Biochemist: The target is an archaeal ribonuclease HI, with this sequence: MSCILFFDGACRGNPGPMAIGVVLMKNGKKLAELSKRLGIGTNNIAEWNALVEGLKLAMAHGCKELEVRGDSQLVIRQIKGQYMVKSDNLIPLFNEAKKLCCNFEKIDFKWINREENARTDTLSNDALDMKIREK

The starting minibinder is: NPIIIPFAGLRIIIQKVKTPSEDGYGIDIVNEPGNEKLSSEILLKINRALRKKGYMAPVIVGEKPILYIYVPNDEEKAIETVKDLMKLVEKQ

Every structure and outcome here is computed, and none is measured.

The first step is Y68F. Binder Tyr68, on strand 5, rests against target Lys98 and Cys102. Does the binder attach better afterward?

Structural biologist: No, it is predicted to attach about as before, so the start remains the baseline. Phe68 keeps both contacts, suggesting that the hydroxyl is dispensable.

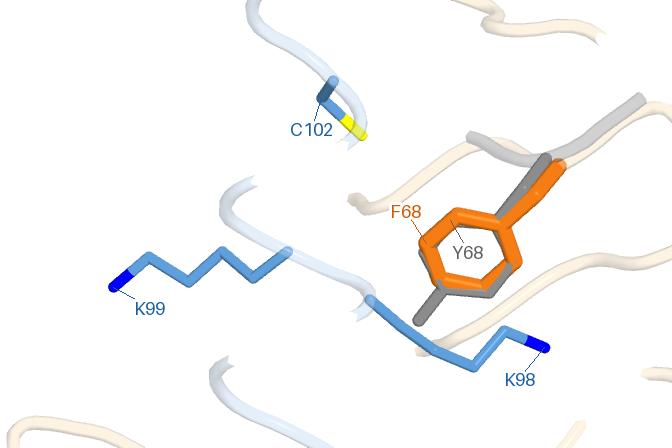
Y68F beside target Lys98, Lys99 and Cys102, with the old side chain gray, the new one orange and target residues blue. Only one of the repeated predictions is pictured each time, with dashes for its possible hydrogen bonds; only those that persist from model to model count as bonds in the text.

Biochemist: L44Q changes a leucine on binder helix 1 that touches target Lys106. Is this a poorer binder than the baseline?

Structural biologist: Yes, it is predicted to be poorer. Gln44 makes no lasting contact; leucine probably suits the hydrocarbon stem of that lysine better than a polar amide does.

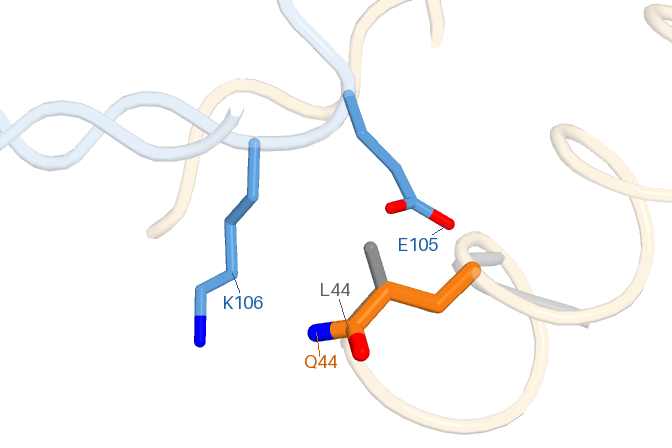
L44Q with target Glu105 and Lys106.

Biochemist: Binder Ile60, on strand 4, lies against target Phe109. What does I60D do to affinity?

Structural biologist: It sharply reduces predicted affinity. Asp60 loses the contact with that ring and sits near target Asp108, so repulsion likely compounds the lost packing.

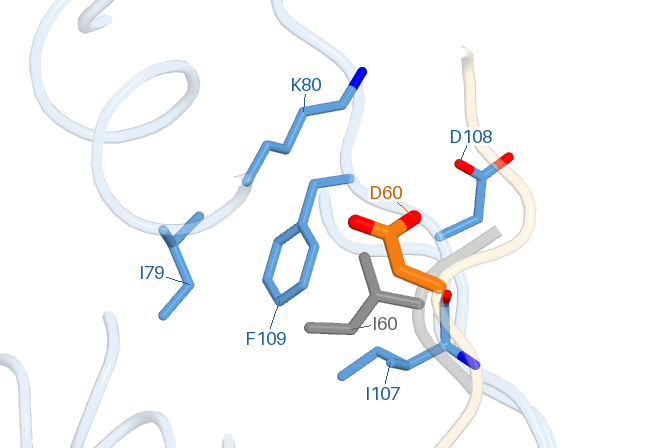
I60D with target Ile107, Asp108 and Phe109.

Biochemist: Binder loop residue Val61 touches target Lys106 and Asp108 and shares a backbone hydrogen bond with Ile107. True or false: V61D would outperform the baseline.

Structural biologist: False, it is expected to underperform badly. Asp61 keeps the backbone bond and gains a salt bridge to target Lys106, but loses the Asp108 contact. Placing a carboxylate near that acid may cost more than the bridge repays.

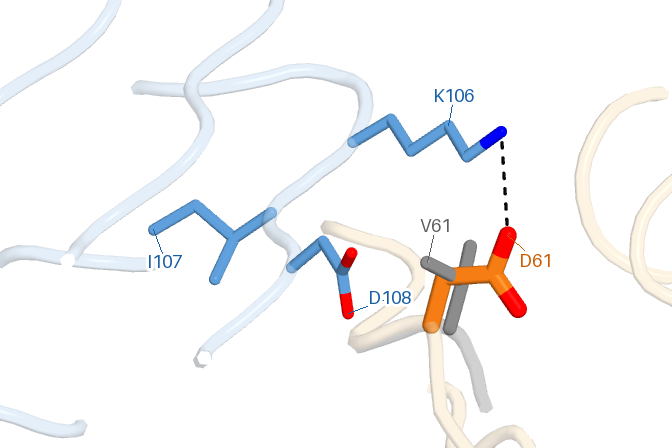
V61D with target Lys106, Ile107 and Asp108.

Biochemist: Binder Asp28, on strand 3, forms a salt bridge with target Lys98. Does D28P compromise recognition?

Structural biologist: Yes, predicted recognition suffers. Pro28 has no stable contact with the target. The missing charge pair is a likely cause, and proline may also distort the strand.

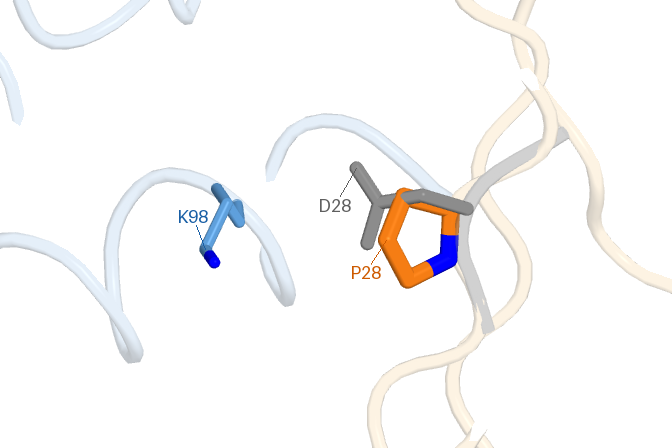
D28P with target Lys98.

Biochemist: Binder Thr19 sits in a loop against the target's helical Asn95 and Glu96. After T19W, does the binder attach better?

Structural biologist: No, it attaches far less well in the model. Trp19 only grazes target Pro92. Binder Pro20 loses target Pro92 and Glu96, and binder Met56 loses target Asn103. The bulky indole seems to push the loop away.

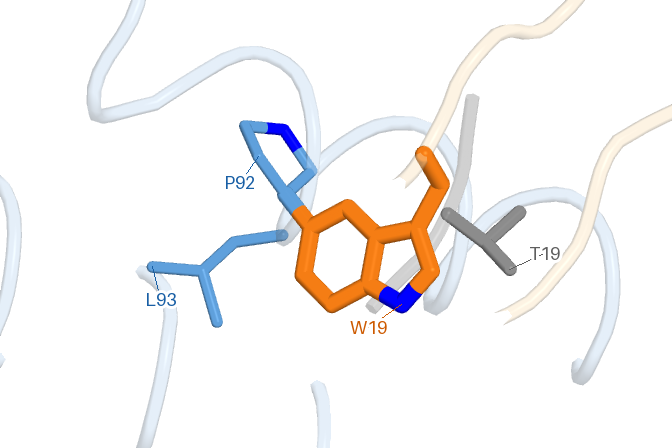
T19W with target Pro92 and Leu93, the old binder overlaid on the new pose.

Biochemist: E22Q alters a binder loop glutamate that forms a salt bridge with target Lys99. Is this variant a poorer binder?

Structural biologist: Yes, computed binding is poorer. Gln22 just brushes that lysine. Binder Thr19 and Ser21 gain hydrogen bonds to target Glu96, apparently too little to replace the charge pair.

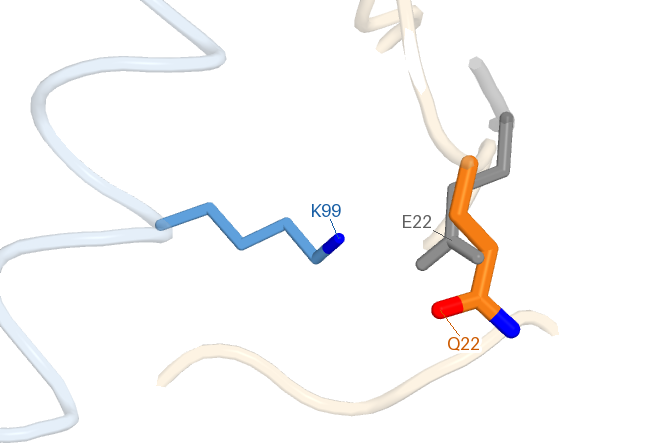
E22Q with target Lys99.

Biochemist: Binder loop residue Met56 contacts target Cys102 and Asn103. How does M56W affect affinity?

Structural biologist: It greatly reduces predicted affinity. Trp56 keeps both contacts and adds target Glu105, so the contacts don't explain the drop.

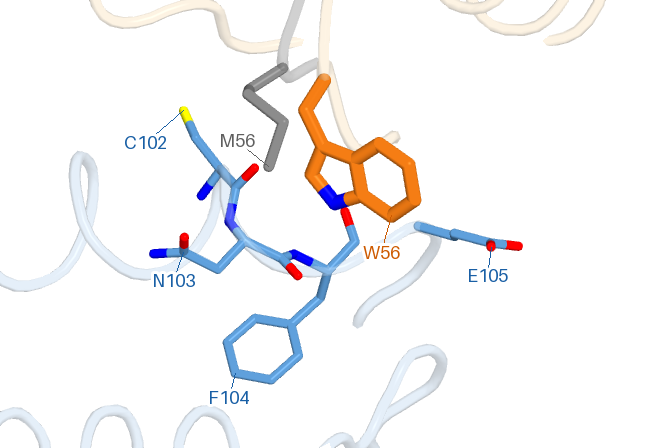
M56W with target Cys102, Asn103, Phe104 and Glu105.

Biochemist: Binder Pro20, in a loop, meets target Pro92 and Glu96. True or false: P20L would outperform the baseline.

Structural biologist: True, it is predicted to bind better, and it becomes the baseline. Leu20 keeps those contacts, reaches target Leu93 and hydrogen-bonds through its backbone to target Glu96. Leucine offers a longer nonpolar side chain and the backbone NH that proline lacks; both probably help.

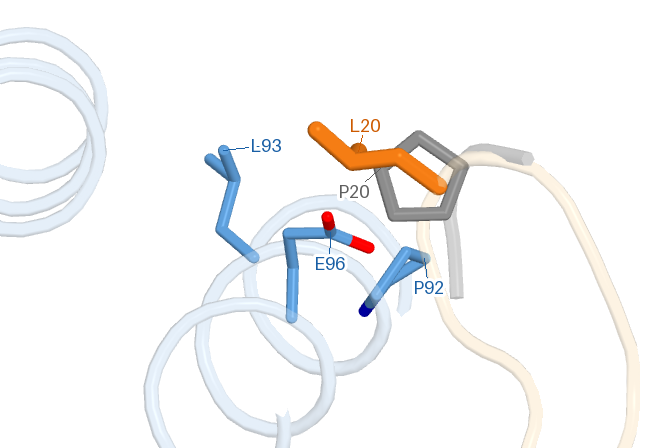
P20L with target Pro92, Leu93 and Glu96.

Biochemist: Binder Met56 now touches only target Cys102. Does M56D compromise recognition?

Structural biologist: No, modelled recognition is essentially unaffected, and methionine stays. Asp56 still touches that cysteine, suggesting that this contact needs no methionine.

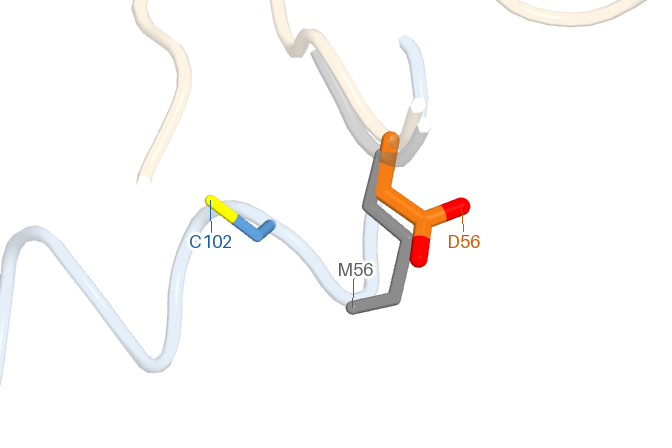
M56D with target Cys102.

Biochemist: Y68D replaces the binder ring lying on target Lys98 and Cys102. Does the binder then attach better?

Structural biologist: No, it is predicted to attach far less well. The model finds no reliable placement, so the new contacts are unknown. Since phenylalanine is tolerated, losing the ring or adding charge is probably responsible.

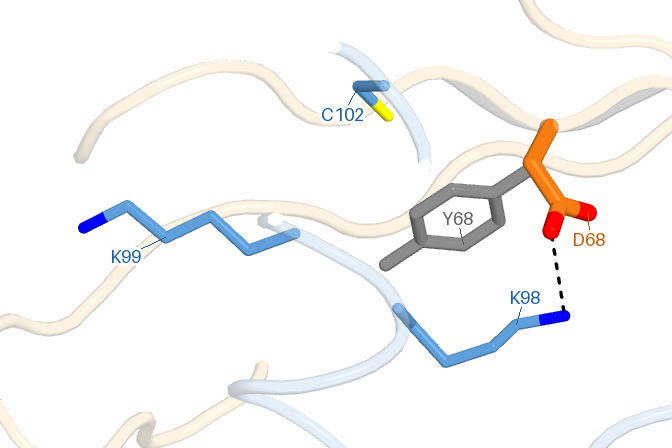
Y68D with target Lys98, Lys99 and Cys102.

Biochemist: Binder Val59, on strand 4, pairs backbone to backbone with target Glu105 and Ile107. Is V59K a poorer binder?

Structural biologist: Yes, a much poorer one by prediction. Lys59 loses those hydrogen bonds and scarcely reaches target Ile107, while binder Leu44 leaves target Lys106. A long, charged side chain likely fits badly where the strands meet.

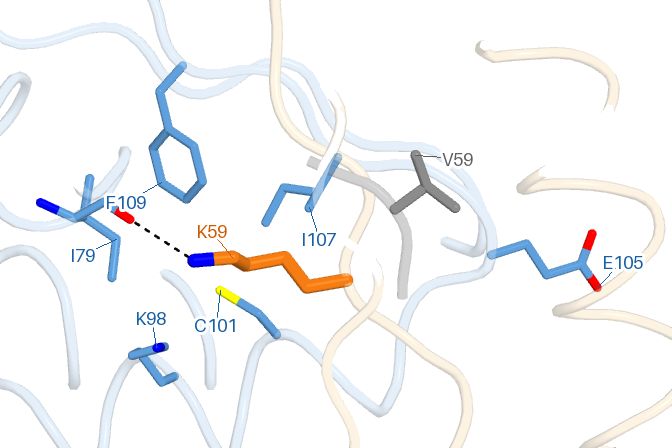
V59K with target Ile79, Cys101, Glu105 and Ile107.

Biochemist: Binder Leu10, on strand 2, has no persistent target contact. What does L10A do to affinity?

Structural biologist: It raises predicted affinity and joins the baseline. Ala10 makes no steady contact either, although binder Thr19 now touches target Lys99. The effect is presumably indirect, and its cause is unclear.

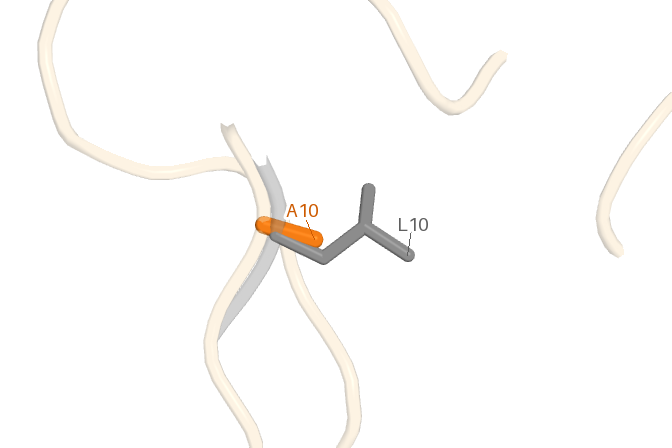
L10A, with no target residue near enough to draw.

Biochemist: Binder Leu20 lies against target Pro92, Leu93 and Glu96. True or false: L20N would outperform the baseline.

Structural biologist: False, it is expected to underperform. Asn20 keeps its contact and backbone bond with target Glu96 but loses Pro92 and Leu93. That suggests the nonpolar packing matters in its own right.

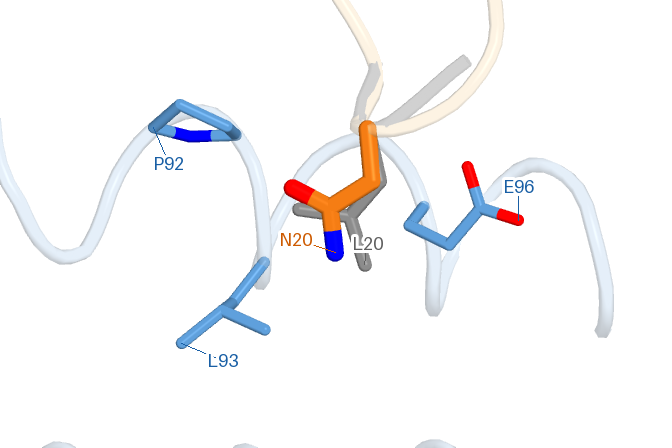
L20N with target Pro92, Leu93 and Glu96.

Biochemist: Binder Thr19 now touches target Asn95, Glu96 and Lys99 and hydrogen-bonds to Glu96. Does T19F compromise recognition?

Structural biologist: Yes, severely, in the prediction. Phe19 still touches target Glu96 and Lys99 but loses Asn95 and the hydrogen bond. Binder Leu20 loses target Pro92, Leu93 and its backbone bond to Glu96. As with tryptophan, a large ring appears to dislodge the loop.

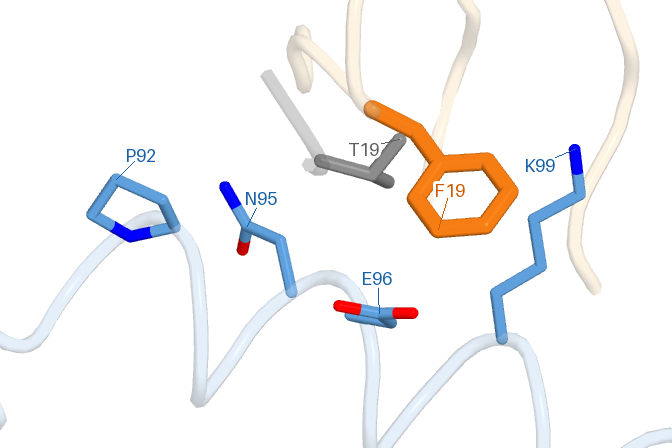
T19F with target Pro92, Asn95, Glu96 and Lys99.

Biochemist: Binder Pro58, on strand 4, rests on target Cys101 and Cys102. After P58V, does the binder attach better?

Structural biologist: Yes, it is predicted to attach better, and the edit is kept. Val58 additionally reaches target Lys106 and Ile107. Binder Asn47 gains a hydrogen bond to the target backbone at Glu105, and binder Arg51 does so at Cys102 and Phe104. Arg51 gives up a salt bridge to target Glu105, and binder Met56 loses a contact with target Asn103. Valine favors strands and may seat this segment more snugly.

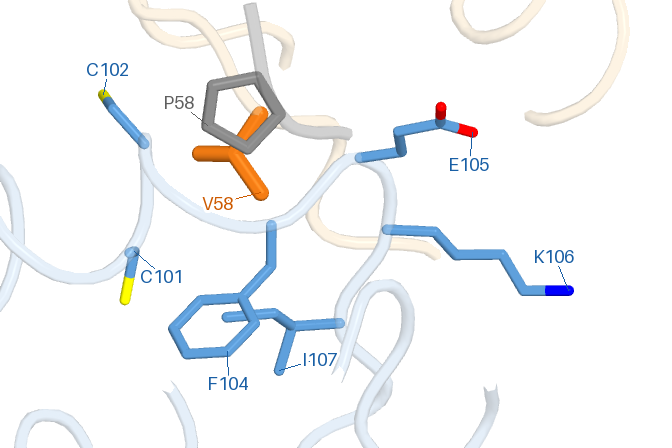
P58V with target Cys101, Cys102, Lys106 and Ile107.

Biochemist: M56F replaces the binder methionine touching target Cys102. Is this a poorer binder than the baseline?

Structural biologist: No, it is predicted to be about equivalent, so methionine stays. Phe56 touches target Lys99, Cys102 and Asn103, but extra contact here seems to buy little.

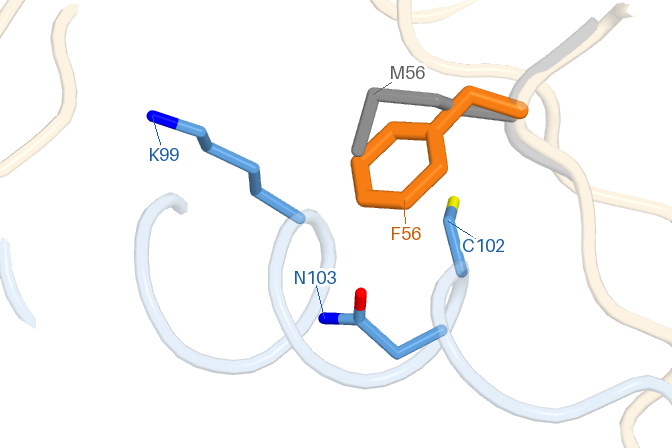
M56F with target Lys99, Cys102 and Asn103.

Biochemist: Which design is best overall?

Structural biologist: L10A/P20L/P58V, which has a confidently modelled interface and is predicted to bind far better than the start: NPIIIPFAGARIIIQKVKTLSEDGYGIDIVNEPGNEKLSSEILLKINRALRKKGYMAVVIVGEKPILYIYVPNDEEKAIETVKDLMKLVEKQ

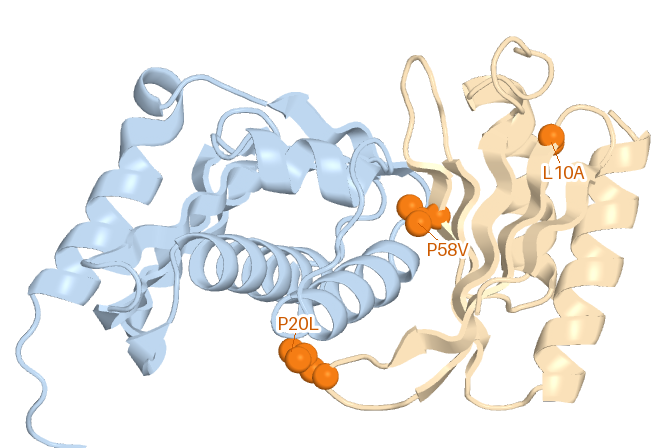
The final complex, with the target pale blue, the binder pale orange and the L10A/P20L/P58V side chains as orange spheres.

Biochemist: What does this target want from a binder?

Structural biologist: The predictions favor a nonpolar, beta-branched binder stretch, Val58, Val59, Ile60 and Val61, whose backbone pairs with target Glu105 and Ile107. Beside it, they favor binder Leu44 against target Lys106.

Along the target helix, they favor compact Thr19, nonpolar Leu20 and an aromatic ring at 68 in the binder, with its acidic Asp28 and Glu22 facing target Lys98 and Lys99, respectively. Away from the interface, alanine is preferred to leucine at binder position 10.

They argue against charge at binder positions 59 to 61, large rings at 19, aspartate at 68, polar amides at 20 or 44, and removing either of those acids. Proline fares worse than the retained residues at 20, 28 and 58. Position 56 tolerates methionine, aspartate or phenylalanine, but tryptophan there is strongly disfavored.